# Mutating a minibinder against a Paraburkholderia PAAR protein

The target is a PAAR domain-containing protein from Paraburkholderia, possibly one domain of it. The binder is an 83-residue minibinder.

Target sequence: MSIRYDICNGDTTTAGGLVIATSTRDTLQHRAVAYEGDLVRCAKCNSTGKIVCNGAGARDRGPDGRMSALSGDWCVCNCSEPPRLIALQDRSGTHA

Starting binder: DMMEKFYEILKKLMNEFGLIEKGVRMFKIYPPLIDPKSGKPIYRFAFLKRRKDGSIKFLIAQKLEDEDVDEERFGNELKSLLN

The two are predicted to dock like this:
Amino acid sequence: MSIRYDICNGDTTTAGGLVIATSTRDTLQHRAVAYEGDLVRCAKCNSTGKIVCNGAGARDRGPDGRMSALSGDWCVCNCSEPPRLIALQDRSGTHA
Amino acid sequence: DMMEKFYEILKKLMNEFGLIEKGVRMFKIYPPLIDPKSGKPIYRFAFLKRRKDGSIKFLIAQKLEDEDVDEERFGNELKSLLN
């Protein structure tokens, strides 16, 4: 039943964070597609976190082998409860 | 006519990147959406790829009627399906 959307540069988190993805090969509407390990600037806790994949299931892998990020993945930063990634697009993702 | 031109470019890119051999299928999404700002149609095509765990990767390529078909942009989007 669930749909999880691909995460791109400029997407947000449940804590108002900002995803920073730098891929130049994989883009969606001119925004870089994000992968595990990409940075997230978290203003709530004033730290830079990293994307950590959350949940079971197959993932696309980028040219360097990192798993693609999906909505609901964690932003692991200094927040006591990790924020979750929020996609700003609904055109690319995975239907489970 | 613009729908057909968009289709042909997407099909060309799909073939160039070998996406058919990777199990990707392309489907027209009908009817077009209506862009509320311009009142013009937005044409959409879905690309679907079934993974080993049964999940389906999807990508919707879309274009407003008045936009030129930016082959480089759509190529970069379709490259996400190569993984």

The site centres on target residues R91 to H95, mostly a strand, along with target I3, Y5 and D6 and the target loops R25 to H30 and G57 to R61. The binder's fourth strand pairs with the central segment through the backbones of I56, F58 and I60, while its second helix meets target L28 to H30. Residues not marked as the target's belong to the binder.

All structures here are predicted, and the binding outcomes are computed from them rather than measured. Each trial mutates the parent sequence, the best design up to that point.

## Trial 1: D53→L and K57→N

Compared with the parent sequence, D53→L with K57→N is predicted to reduce affinity greatly. In the parent, loop residue D53 hydrogen-bonds to the backbone of target A58, and K57 on the fourth strand forms salt bridges with target D6 and D60. The variant cannot be placed reliably on the target. Leucine has no hydrogen-bonding side chain and asparagine no charge, so either could be responsible.

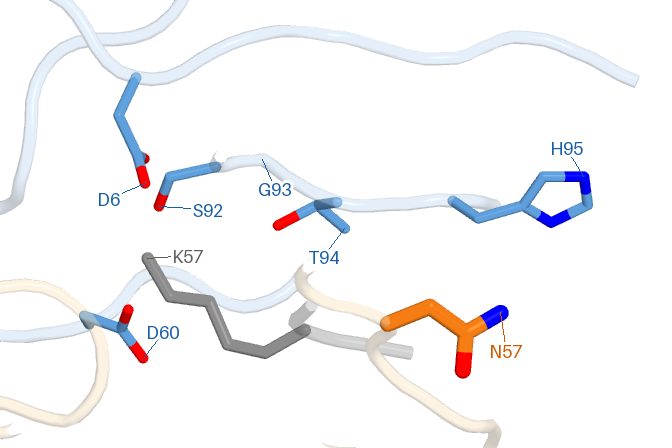
K57→N overlaid on the parent's pose, with the old side chain gray, the new one orange, and target residues, including D6 and D60, blue. These views use one predicted model apiece and draw its polar contacts as dashes; the text follows the consensus of the predictions, so the two can differ.

## Trial 2: I60→E

Next to the parent sequence, the I60→E variant is predicted to bind far worse. I60 pairs its backbone with target R91 and rests against that residue. Glutamate might seem a natural partner for arginine, yet no dependable binding arrangement emerges. Nonpolar packing, and isoleucine's preference for strands, probably matter more here than opposite charge.

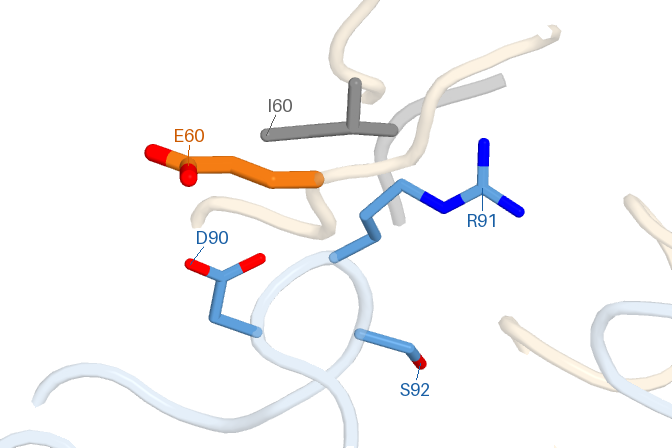
I60→E overlaid on the parent's pose, beside target D90, R91 and S92.

## Trial 3: K57→R

K57→R is predicted to make a better binder than the parent sequence. Arginine keeps the salt bridges to target D6 and D60 and adds hydrogen bonds to target S92 and the backbone of target G93. Its broad guanidinium group can reach more partners than lysine's amine, which plausibly outweighs the loss of lysine's packing on target D60 and of a hydrogen bond from the F58 backbone to target S92. The mutation is carried forward.

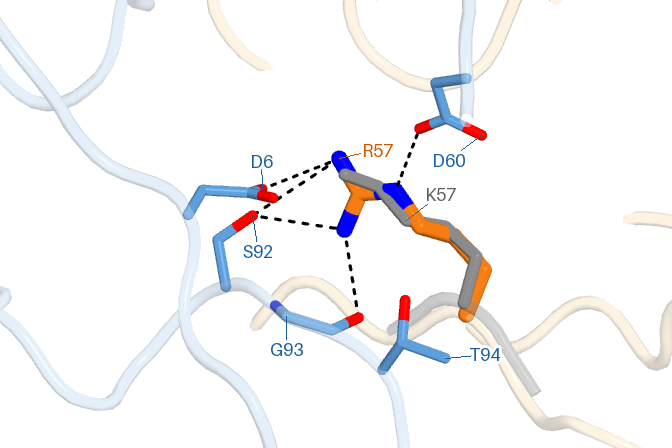
K57→R among target D6, D60, S92 and G93.

## Trial 4: R51→Y and D53→L

The pair R51→Y and D53→L falls far below the parent sequence in predicted binding. R51, on the third strand, forms a salt bridge with target D60, and both R51 and D53 hydrogen-bond to the backbone of target A58. The variant has no convincing placement. Losing these polar links is a likely cause, though the two mutations are not tested separately.

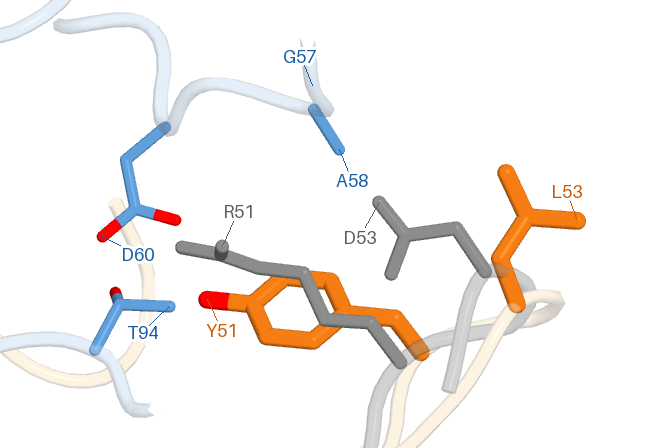
R51→Y and D53→L overlaid on the parent's pose, near target A58, D60 and T94.

## Trial 5: F27→Y and Q62→S

After F27→Y and Q62→S, modelled binding is better than that of the parent sequence. Position 27, on the first strand, has no stable target contact before or after. On the fourth strand, Q62 lies against target R91, which the shorter serine only grazes. Elsewhere, R51 gains packing against target A58 and R59. The contacts at the mutated positions do not explain the gain. Both mutations are kept.

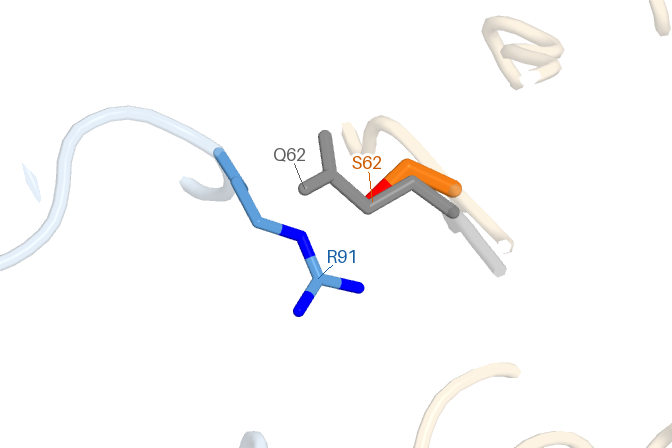
Q62→S beside target R91.

## Trial 6: S55→T

The binder with S55→T is predicted to underperform the parent sequence. S55, on the fourth strand, lightly brushes target T94, H95 and A96, whereas threonine, with its extra methyl group, packs against target T94. Added contact need not be favourable, and the reason for the decline is unclear.

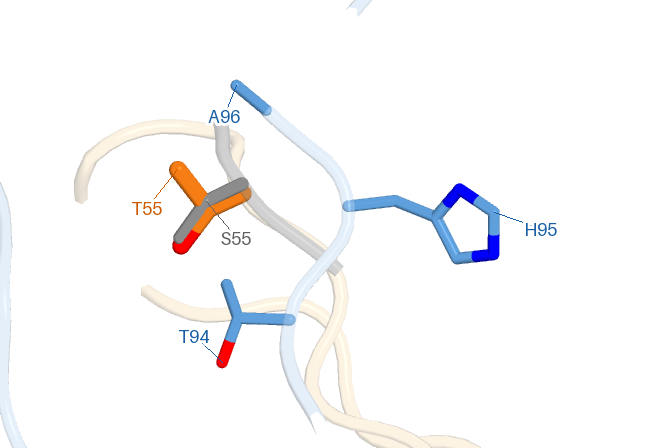
S55→T beside target T94, H95 and A96.

## Trial 7: L59→M and N83→Q

Together, L59→M and N83→Q are predicted to lower affinity sharply relative to the parent sequence. L59, on the fourth strand, sits against target S92, and the terminal N83 against target D60. Both mutations are conservative, yet the variant's position on the target becomes uncertain. A longer, more flexible side chain may fit poorly at either site.

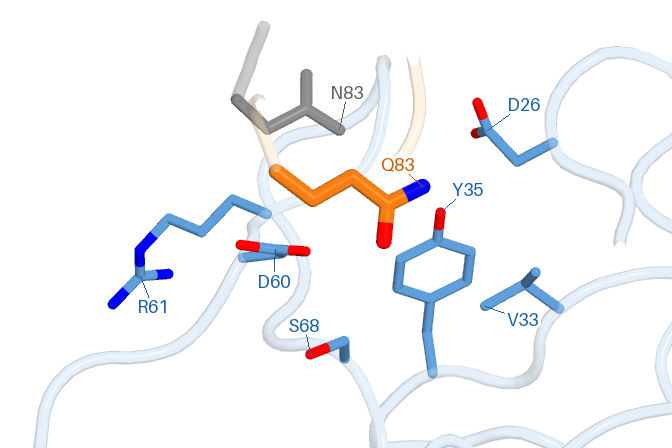
N83→Q overlaid on the parent's pose, near target D26, D60 and R61.

## Trial 8: L59→K and N83→E

The variant with L59→K and N83→E is expected to bind much worse than the parent sequence. Lysine only skims target R91 and S92, and glutamate loses the contact with target D60, perhaps through charge repulsion. The binder also shifts, so that R73 and E77 on its second helix lose their contacts with target L28, Q29 and H30. Local mutations can thus disturb another part of the interface.

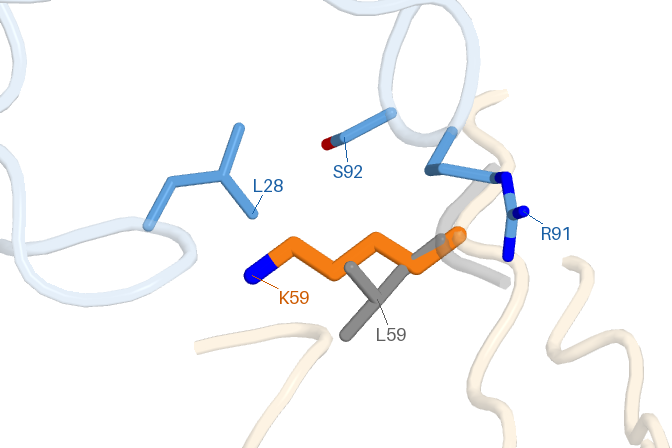
L59→K with target L28, R91 and S92.

## Trial 9: S55→L and R57→P

S55→L with R57→P is predicted to leave a far poorer binder than the parent sequence. No reliable complex results. Proline cannot make R57's salt bridges to target D6 and D60, and it lacks the backbone NH that strands use for pairing. Leucine may also crowd target T94 to A96, which serine only brushes.

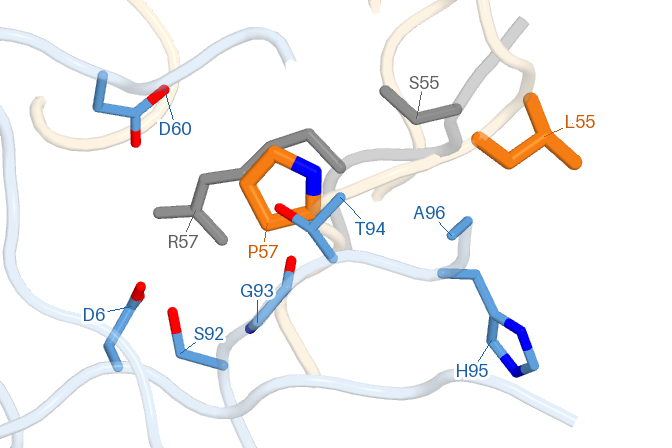
R57→P and S55→L overlaid on the parent's pose, near target D6, D60 and S92 to A96.

## Trial 10: F58→N and N76→S

The combination of F58→N and N76→S trails the parent sequence by a wide margin in computed binding. F58 packs across target I3, Y5 and R91 to T94, while N76, on the second helix, scarcely reaches target T27. The variant lacks a credible docked position. Loss of the broad aromatic surface is the likelier cause, although it is not isolated.

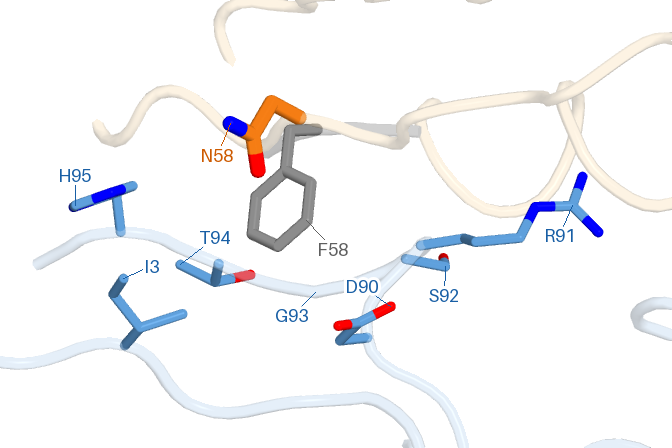
F58→N overlaid on the parent's pose, near target I3 and D90 to H95.

## Trial 11: I60→R and N76→H

With I60→R and N76→H, predicted binding is far weaker than that of the parent sequence. Arginine puts a positive charge where I60 packs against target R91, and histidine replaces a residue in marginal contact with target T27. The complex is poorly defined. Taken with I60→E, this suggests that position 60 suits a nonpolar side chain better than either charge, though histidine may contribute.

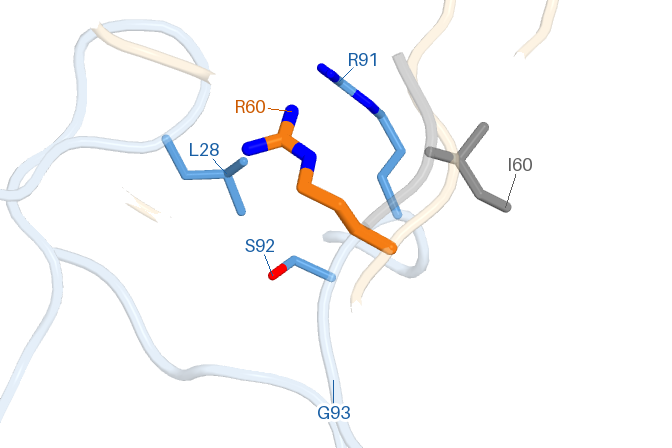
I60→R overlaid on the parent's pose, near target L28, R91 and S92.

## Trial 12: R57→H and F58→T

The binder with R57→H and F58→T is predicted to fall well short of the parent sequence. Histidine, shorter and mostly neutral, is unlikely to bridge target D6 and D60 as arginine does. Threonine suits strands but offers much less surface to target I3 and Y5. With both changed, no trustworthy binding arrangement appears.

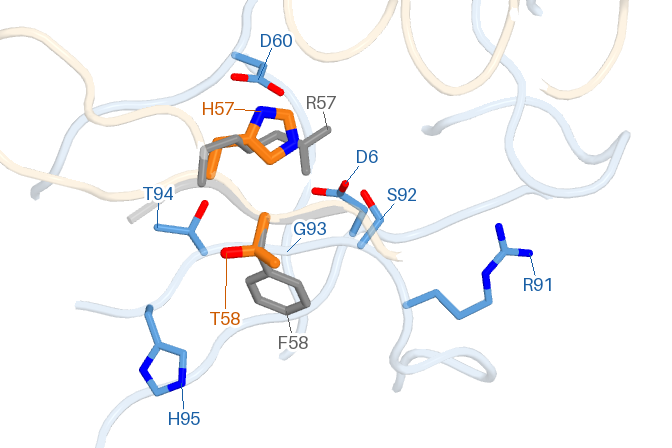
F58→T and R57→H overlaid on the parent's pose, near target D6, D60 and R91 to H95.

## Trial 13: D53→W, I56→H, R57→Q and D70→Q

Compared with the parent sequence, D53→W, I56→H, R57→Q and D70→Q are predicted to cut affinity severely. In the parent, D53 bonds to the backbone of target A58, I56 pairs with target H95, R57 bridges target D6 and D60, and loop residue D70 grazes target H30. The variant cannot be docked with confidence. Losing the charge at 57 is one plausible cause among several.

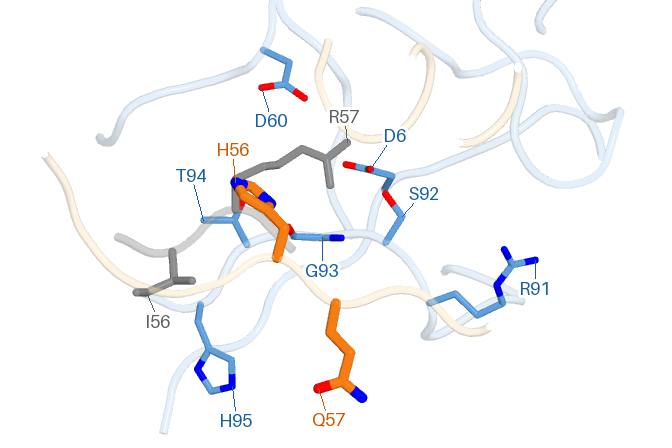
R57→Q and I56→H overlaid on the parent's pose, near target D6, D60 and H95.

## Trial 14: S62→Q

Next to the parent sequence, the S62→Q variant is predicted to bind worse. Glutamine restores packing against target R91, and N83 gains a hydrogen bond to target R25, but R51 loses its packing against target R59. Because Y27 remains, this reversal isolates position 62 and suggests that serine contributes to the gain in trial 5. The parent keeps S62.

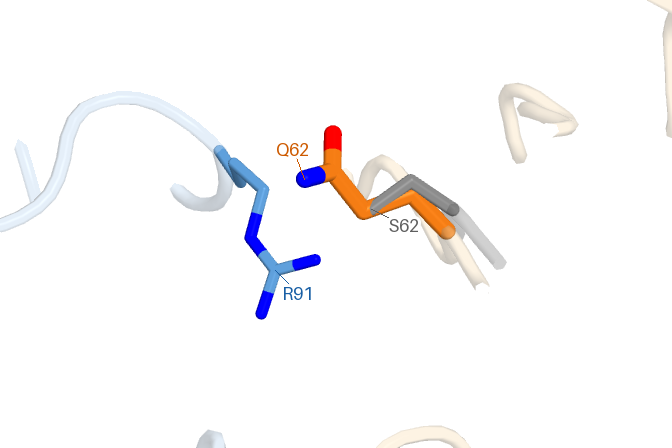
S62→Q beside target R91.

## Trial 15: K63→A and R73→E

K63→A with R73→E is predicted to yield a better binder than the parent sequence. Position 63, on the fourth strand, makes no lasting target contact in either form. R73, on the second helix, packs against target H30 but lies near the like charge of target R91. Glutamate keeps the packing and adds a hydrogen bond to target H30. That bond and the relief of repulsion are a reasonable explanation, though K63→A may share the credit. Both are carried forward.

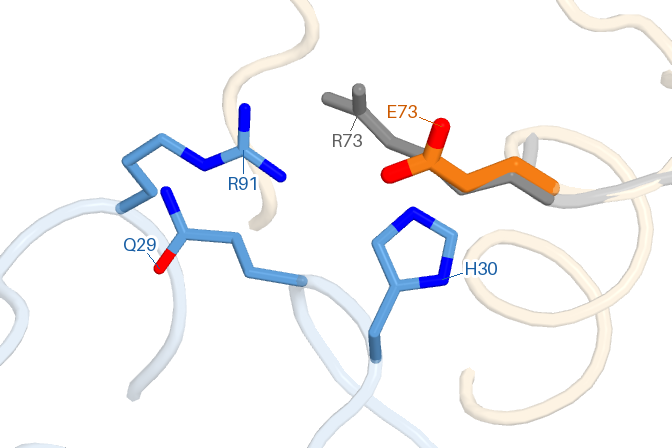
R73→E with target Q29, H30 and R91.

## Trial 16: Y30→D and S55→T

The pair Y30→D and S55→T roughly matches the parent sequence in predicted binding. Binder loop position 30 has no persistent target contact either way. Threonine again packs against target T94, while E77 loses a salt bridge to target R91. The contrast with trial 6 could reflect Y30→D or the changed parent. Neither mutation is kept.

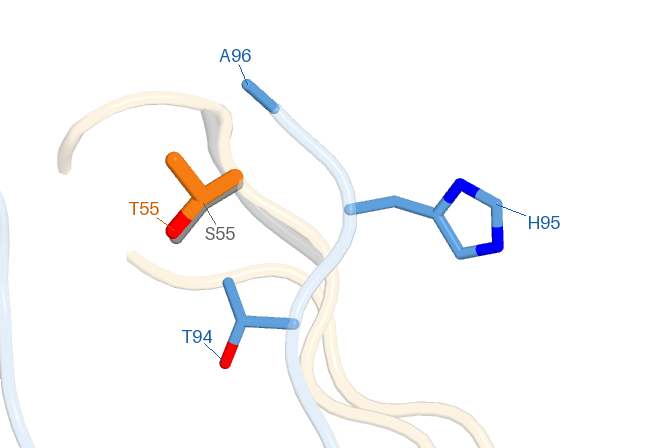
S55→T beside target T94, H95 and A96.

## Trial 17: R51→L, R57→N, F58→M and N76→M

After R51→L, R57→N, F58→M and N76→M, computed binding is far worse than that of the parent sequence. These mutations remove both arginines that pair with target D60 and the aromatic residue that covers target I3 and Y5, and they alter the faint contact with target T27. The variant has no well-defined placement, probably through several losses combined.

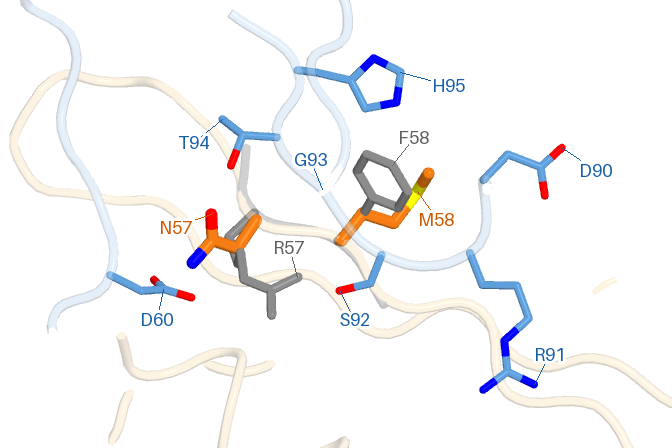
F58→M and R57→N overlaid on the parent's pose, near target D60 and D90 to H95.

## Trial 18: D1→N, I20→E, S62→Q and F74→T

The binder with D1→N, I20→E, S62→Q and F74→T is predicted to outbind the parent sequence. Loop positions 1 and 20 and helix position 74 make no stable target contact before or after. Q62 again packs against target R91, and N83 gains hydrogen bonds to target R25 and D26. Since S62→Q alone is unfavourable in trial 14, the gain probably depends on indirect effects of the other mutations or on the changed parent. All four are kept.

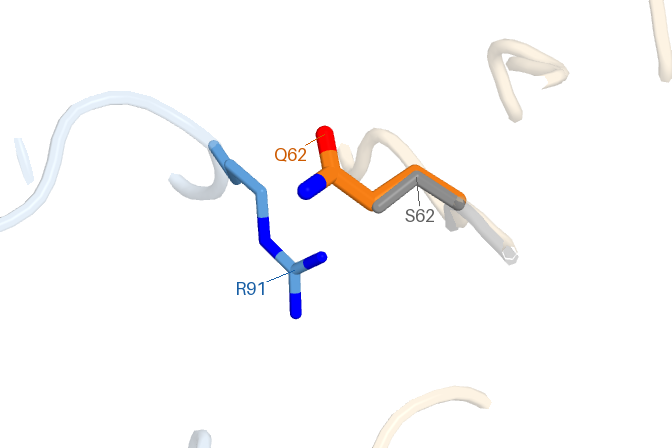
S62→Q beside target R91.

## The final design

The variant from trial 18 is the best overall, with a confidently modelled interface and far better predicted binding than the start. Its net mutations are D1→N, I20→E, F27→Y, K57→R, K63→A, R73→E and F74→T.

Final binder: NMMEKFYEILKKLMNEFGLEEKGVRMYKIYPPLIDPKSGKPIYRFAFLKRRKDGSIRFLIAQALEDEDVDEEETGNELKSLLN

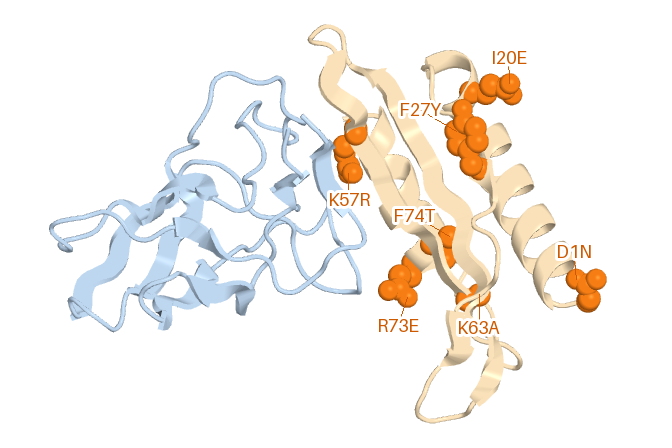
The final complex, with the target pale blue, the binder pale orange and the side chains that differ from the start as orange spheres.

## What this target wants from a binder

The predictions favour an intact binder strand paired with target R91 to H95 through positions 56, 58 and 60. In the favoured designs, aromatic F58 covers target I3 and Y5, while nonpolar L59 and I60 pack against target S92 and R91. Positive side chains at 51 and 57 meet target D60, and at 57, which also reaches target D6, arginine is preferred to lysine.

At the edges, the predictions favour a design with E73 and E77 facing target L28 to H30 and R91, and with D53 and N83 hydrogen-bonding to the target's loops. The choice between serine and glutamine at 62 may depend on the rest of the sequence.

They argue against glutamate at 60 and show no benefit from threonine at 55. With less certainty, because the mutations come in groups, they also disfavour removing the charge at 51 or 57, putting proline in the pairing strand, losing the ring at 58, placing positive charge at 59 or 60, and enlarging residues 53 or 83.